Side-chain replacements in a minibinder against 7,8-dihydroneopterin aldolase

A phenylalanine projects from a strand of bacterial 7,8-dihydroneopterin aldolase, offering an aromatic surface among charged and polar neighbours. This site is the target of a 63-residue helical minibinder. All structures and binding effects described here are predicted by computation, and none has been measured.

Target sequence: MSKITIADLEVFYCVGVSDEERAKPQRLLITVDMNFDFSSAAIADRITKTIDYFQVSQKLLDFGKERNWKLIERLASEISDMILSEFQPAAVNVQVKKFAIPQAAYVAVSLTKSRGGSGVVKRAGWGTQ

Starting binder sequence: QSAEELLYFTQNQFEAMKIYYQSKIEAEKDPEKYKKLMKEYEERLEYYQRLLAELEKALKASQ

Co-folded model of the target and the binder:
Amino acid sequence: MSKITIADLEVFYCVGVSDEERAKPQRLLITVDMNFDFSSAAIADRITKTIDYFQVSQKLLDFGKERNWKLIERLASEISDMILSEFQPAAVNVQVKKFAIPQAAYVAVSLTKSRGGSGVVKRAGWGTQ
Amino acid sequence: QSAEELLYFTQNQFEAMKIYYQSKIEAEKDPEKYKKLMKEYEERLEYYQRLLAELEKALKASQ
Repeated sequence: MSKITIADLEVFYCVGVSDEERAKPQRLLITVDMNFDFSSAAIADRITKTIDYFQVSQKLLDFGKERNWKLIERLASEISDMILSEFQPAAVNVQVKKFAIPQAAYVAVSLTKSRGGSGVVKRAGWGTQ
Repeated sequence: QSAEELLYFTQNQFEAMKIYYQSKIEAEKDPEKYKKLMKEYEERLEYYQRLLAELEKALKASQ
């Protein structure tokens, strides 16, 4: 399946286990991979036939406004839920990099979620096994 | 409008970026790490200032 990638989008979100850490923005890099069949858009050359990665990027830039999280795992889960809900790819993988350990280049979490319910839409041929 | 929203979101990220670096620099006691943080902060300031200027220009051109 084809995919669309936004790689290492820089954001500053309030995230951390301790109250002190979570009260201030932390530098994060967000990578989003959206599995989406854009064959129609590739043929028609039309933005309405694909996921608009510019809009996804704008949502991510605003996602942390007046919000906070203890765990980057929870953050990744909520980002994936938002993308599935608002942009409806077949699946999304979200990676969050945090620069919390001086001896490491980064710490990262990554997760994949799928739109299991998207298969309930009847397609030509689904009722004829 | 999309251009207006992008400028607004980017301005919010710029303010958050400044808070992040100022907090890290204020807390840093190791002279070598302090120098690295200061250099990173200066580079990120220049980047965001140029980006915001470009976004403001694009917004005015769309009006």

Target residues are labelled as such, and all others belong to the binder. Its first helix runs from target F54 and Q58, past the phenylalanine, target F12, to a loop bearing target K24 and P25. Its second helix reaches target E10. Each round modifies the best design so far, and replacements carry forward only where stated.

The first round makes Q1M at a terminal residue with no steady target contact. Predicted affinity for the variant goes down. M1 rests against target Q58 and Q13 gains contacts, but S2 loses a hydrogen bond to target Q58, and L6 leaves target F54 and Q58. The methionine may displace more useful interactions.

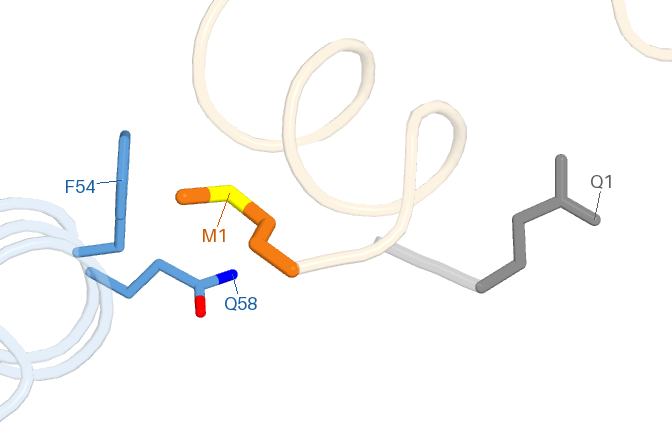
Q1M near target F54 and Q58, with the old binder laid onto the new pose, the old side chain gray, the new one orange and target residues blue. Each close-up shows one of several predicted models, with close polar atoms joined by dashes; some don't hold up in repeat predictions, and the text doesn't count them.

The next round combines F9I, Q13T and Y48F. F9 lies against target Q58 and D62, Q13 hydrogen-bonds to the backbone of target F12 and L61, and Y48 hydrogen-bonds to target E10. With these replacements, predicted binding weakens sharply. The binder cannot be placed reliably. Shortening residue 13 and removing the tyrosine hydroxyl could both cost hydrogen bonds, but their effects are not separated.

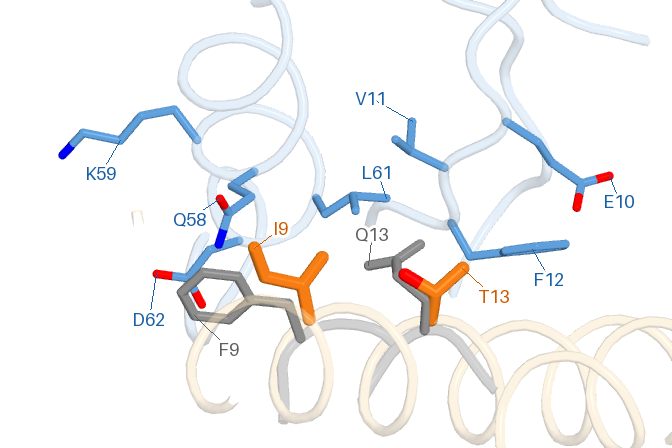
F9I and Q13T laid onto the earlier design's pose, near target F12, Q58, L61 and D62.

S2Q lengthens a serine that hydrogen-bonds to target Q58 through both backbone and side chain. Modelled affinity falls relative to the best design so far. Q2 only grazes target F54, Q55 and Q58, suggesting that the longer side chain fits this close approach less well.

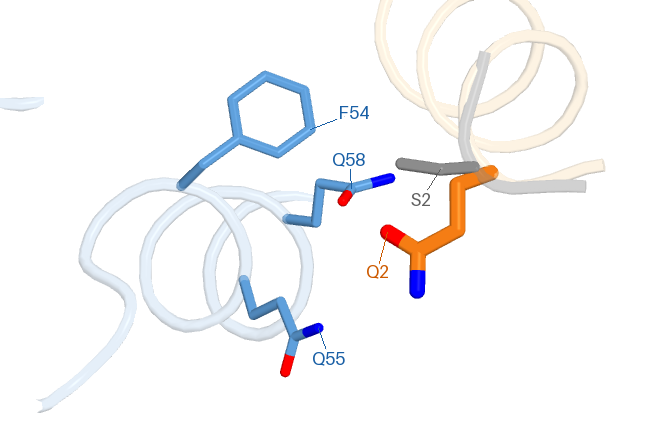
S2Q beside target F54, Q55 and Q58.

E5R, M17F and E32R come together. E5 brushes target Q58, M17 rests on target F12, and E32 has no stable contact. Predicted affinity goes down steeply. R5 hydrogen-bonds to target Q58, F17 stays on target F12, and R32 remains uninvolved. Q13 shifts a backbone hydrogen bond from target F12 to target E10, while S2 and L6 each lose a contact with target Q58. The helix may sit less favorably, though no single replacement can be blamed.

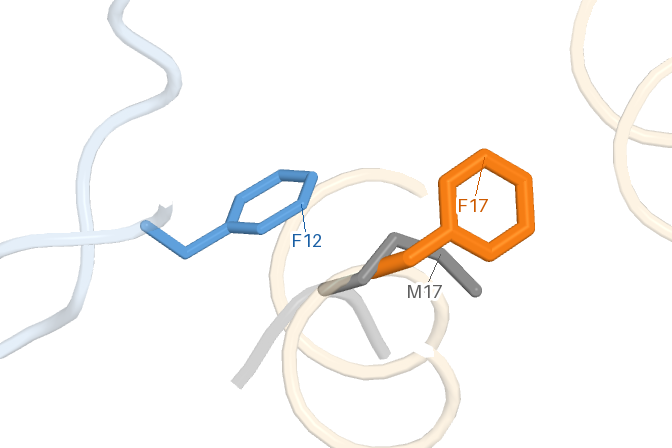
M17F beside target F12.

Another round joins S2N, Q13I and Y20F. S2 bonds to target Q58 and Q13 to the target backbone, while Y20 lies across target F12, Q26 and R27. With these three, computed binding weakens. N2 engages target F54, Q55 and Q58, F20 keeps the tyrosine's partners, and I13 touches target V11, F12 and L61. An isoleucine side chain cannot hydrogen-bond, which is one possible cost.

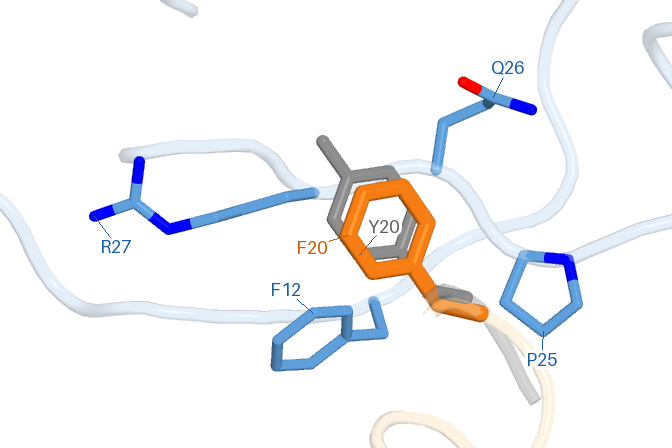
Y20F among target F12, P25, Q26 and R27.

S23W replaces a serine that hydrogen-bonds to target K24. Expected affinity falls far below that of the best design so far. No dependable bound arrangement emerges, perhaps because the indole is too bulky to sit beside the target loop.

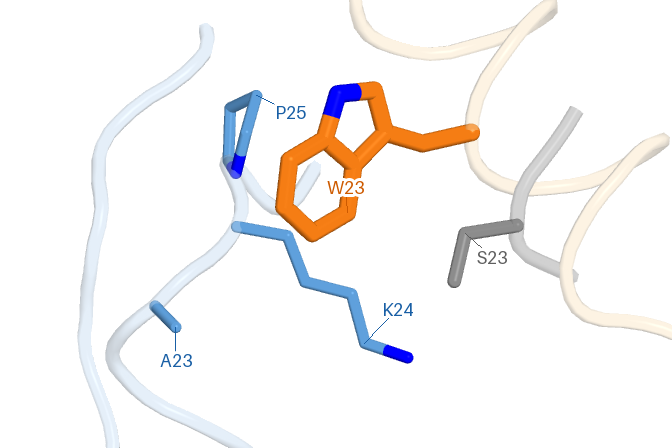
S23W near target A23, K24 and P25.

F9I is now tried alone, replacing the ring that lies against target Q58 and D62. Predicted affinity goes up, and F9I is carried forward. I9 nestles against target L61 and D62, and new packing joins Q13 to target L61, Y21 to target F12 and R44 to target E10. The smaller side chain may seat the helices better, outweighing hydrogen bonds lost by S2, Y8 and Q13. The earlier loss with F9I therefore probably involves Q13T, Y48F or both.

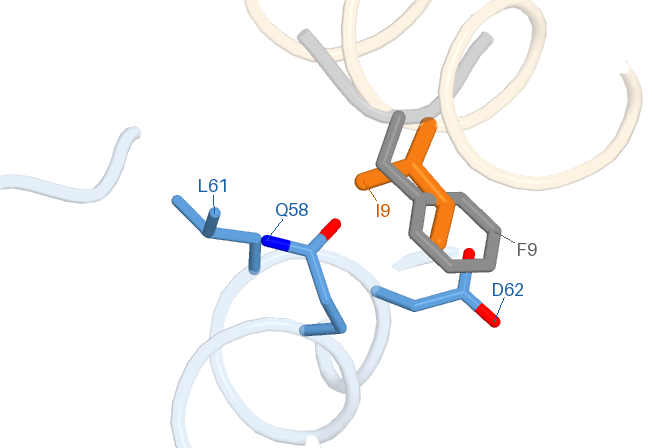
F9I beside target Q58, L61 and D62.

Q1M returns on this new background, where Q1 still lacks a steady partner. With Q1M, modelled binding weakens. M1 again meets target Q58, and although A16 and Y48 gain contacts, the packing just acquired by Q13, Y21 and R44 disappears. A contact at the tip seems to come at the expense of others.

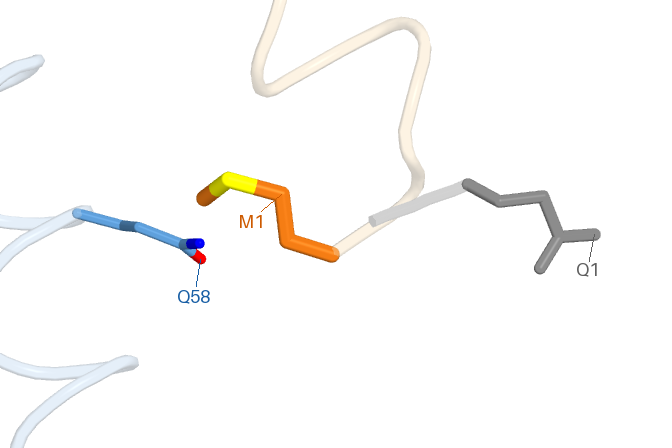
Q1M near target Q58, with the old binder laid onto the new pose.

A16N enlarges an alanine that sits against target P25. Predicted affinity falls relative to the best design so far. N16 touches both target F12 and P25, but its larger, polar side chain probably fits poorly between two nonpolar rings.

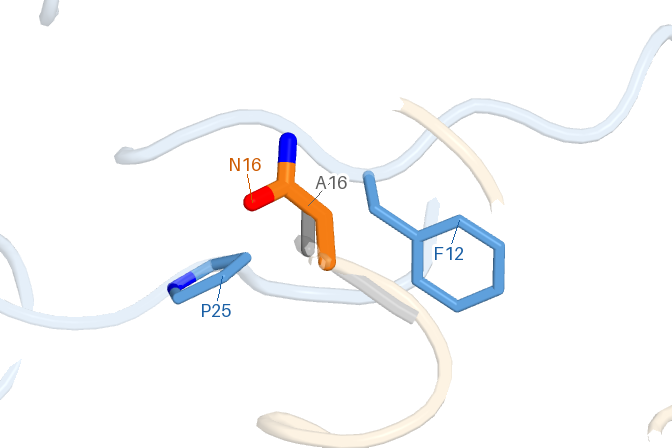
A16N beside target F12 and P25.

A16F puts an aromatic ring in place of the same methyl group on target P25. Computed affinity goes down markedly. F16 contacts target F12 and P25, and I9 reaches target Q58, while R44 loses its packing against target E10. Since polar and nonpolar enlargements both lose, and the larger loses more, space is the likely constraint.

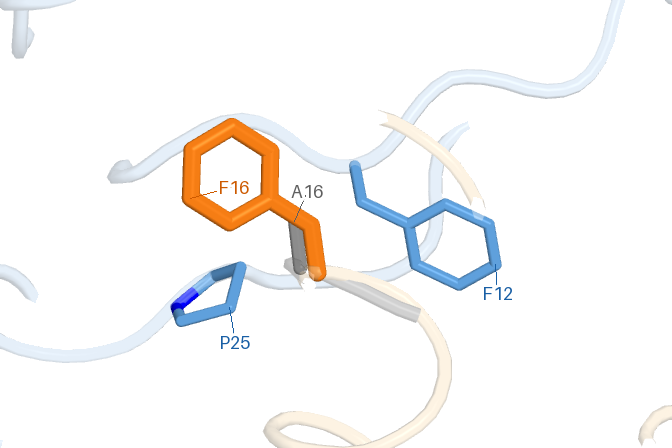
A16F beside target F12 and P25.

L52I alters a second-helix residue with no lasting target contact. With L52I, predicted binding holds about steady, and leucine is retained. I52 also stays clear of the target, which plausibly explains the indifference.

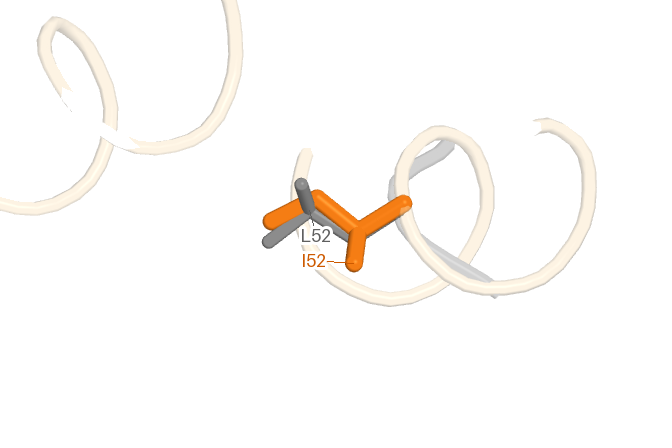
L52I, with no target residue close enough to be drawn.

I9T, Q13R and R44T are made together. I9 touches target L61 and D62, and Q13 meets target L61 and bonds to the backbone of target F12. R44 forms a salt bridge with target E10, near the like charge of target R27. Modelled affinity falls a long way, and the binder's placement becomes uncertain. Threonine cannot form the salt bridge and arginine may crowd position 13, but the individual contributions are unknown.

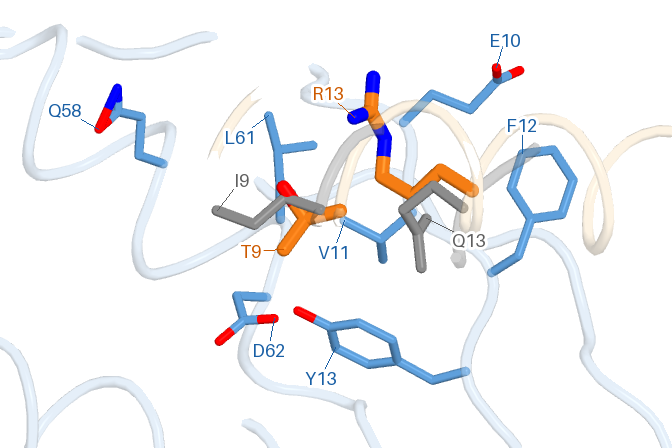
Q13R and I9T near target E10, F12, L61 and D62.

R44N changes only the arginine paired with target E10. Predicted affinity for the variant goes down sharply. The short, neutral N44 scarcely reaches that glutamate, and a new contact between A16 and target F12 does not compensate. The salt bridge and its packing appear to outweigh any repulsion from target R27.

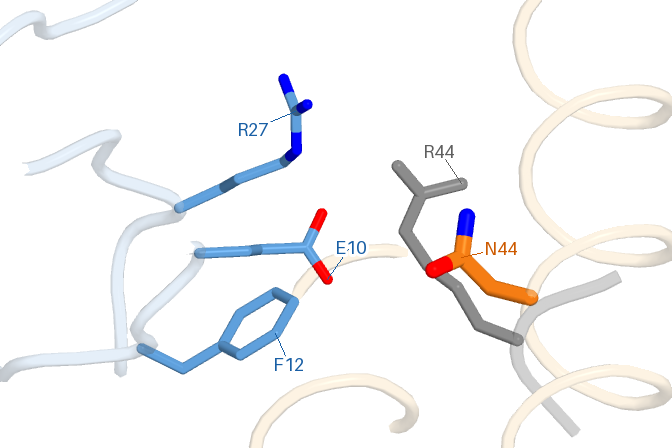
R44N near target E10, F12 and R27.

I9K, A16V and M17L alter residues resting, respectively, on target L61 and D62, target P25 and target F12. With this set, computed binding weakens greatly. No trustworthy pose is found. A charge beside target L61 or a branched side chain at position 16 could be responsible, and a cost from L17 cannot be excluded.

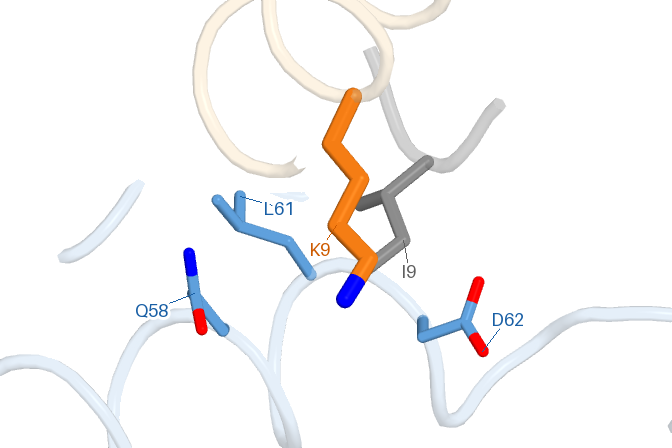
I9K near target Q58, L61 and D62.

The next round brings Q13N, F14Y and S23D. Q13 bonds to the backbone of target F12 and touches target L61, F14 has no steady partner, and S23 now only skims target K24. Expected affinity stays roughly level with the best design so far, which is retained. N13 hydrogen-bonds to the backbone of target L61, Y14 remains uninvolved, and D23 forms a salt bridge with target K24. The effects may be small or may cancel.

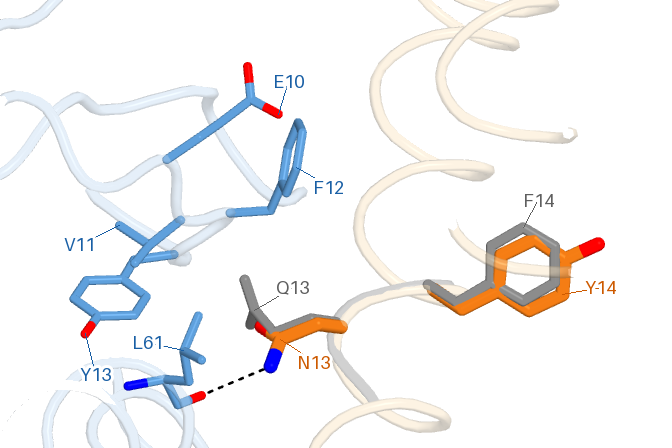
Q13N and F14Y near target E10, V11, F12, Y13 and L61.

Q13N is then combined with L6Q and K35A. Q13 engages target F12 and L61 as before, L6 leans on target Q58, and K35 makes no stable contact. Predicted affinity goes up, and all three are carried forward. Q6 lies against target F54, N13 bonds to the backbone of target L61, and A35 has no target partner. The two amides may fit this stretch better, but Q13N brings no net gain in its other combination, and the credit cannot be assigned.

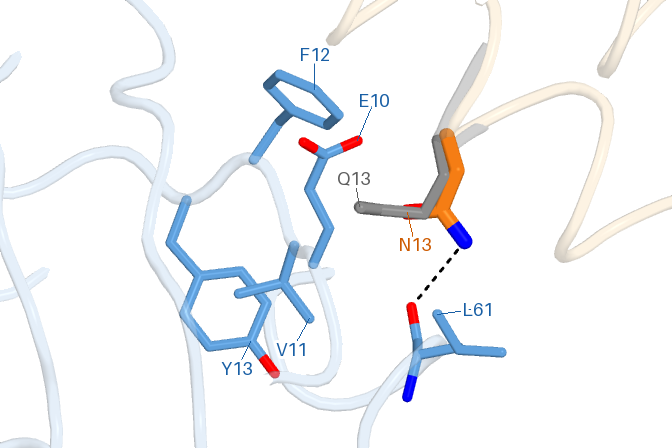
Q13N near target E10, V11, F12, Y13 and L61.

M17Q, Y21F and S23T change two residues lying on target F12 and one that brushes target K24. With these replacements, modelled binding weakens. Q17 keeps its partner, T23 meets target K24, and Y8 gains a hydrogen bond to target K65. However, F21 leaves target F12, and N13 loses its bond to target L61. Those losses, or greater polarity at position 17, may account for the decline.

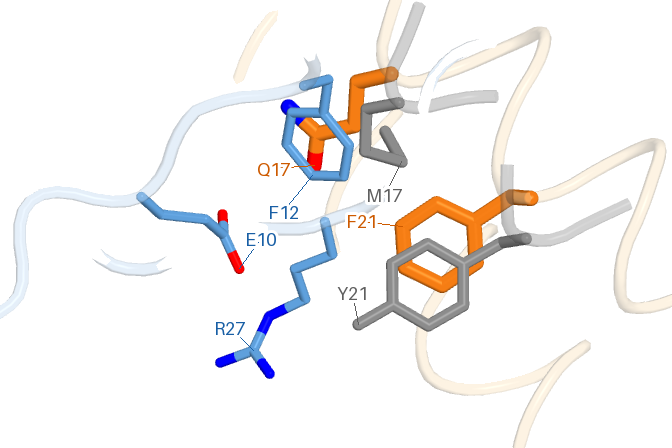
M17Q and Y21F near target E10, F12 and R27.

Y8K replaces a tyrosine resting against target K65. Predicted affinity stays about level with the best design so far, so tyrosine is kept. K8 makes no persistent target contact, suggesting that this packing contributes little.

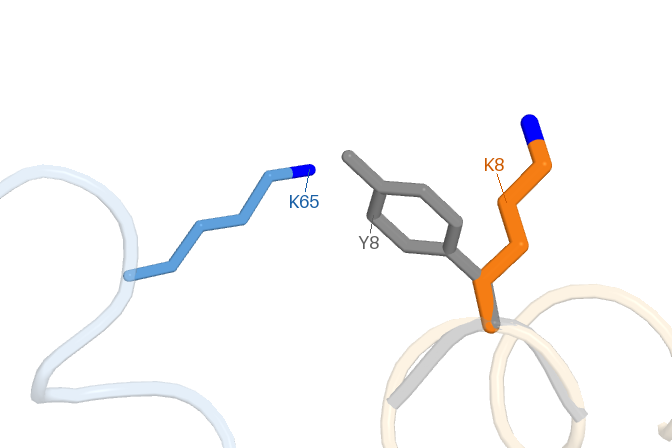
Y8K near target K65.

The best design overall carries L6Q, F9I, Q13N and K35A. It is predicted to bind far better than the starting design, and its interface is modelled with confidence.

Final binder sequence: QSAEEQLYITQNNFEAMKIYYQSKIEAEKDPEKYAKLMKEYEERLEYYQRLLAELEKALKASQ

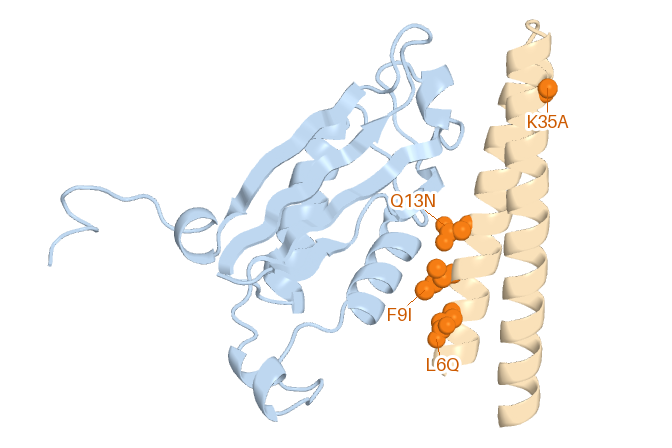
The final complex, with the target pale blue, the binder pale orange and side chains that differ from the start as orange spheres.

The predictions favor a binder that covers target F12 with large nonpolar or aromatic side chains, here M17, Y20 and Y21, and meets target P25 with I19 and a small residue at position 16. Single replacements give the clearest support to isoleucine over phenylalanine at position 9, against target L61 and D62, to alanine at 16, and to a long, positive arginine at 44, paired with target E10. Evidence from combinations also favors an amide at 13 that can hydrogen-bond to the target backbone, and accommodates glutamine at 6 against target F54. Positions 8 and 52 tolerate the replacements tried.

The predictions disfavor added bulk at 16, tryptophan at 23, loss of the salt bridge at 44, and methionine at 1 or glutamine at 2 near target Q58. Against this target, a new contact should be weighed against those it displaces elsewhere along the helices.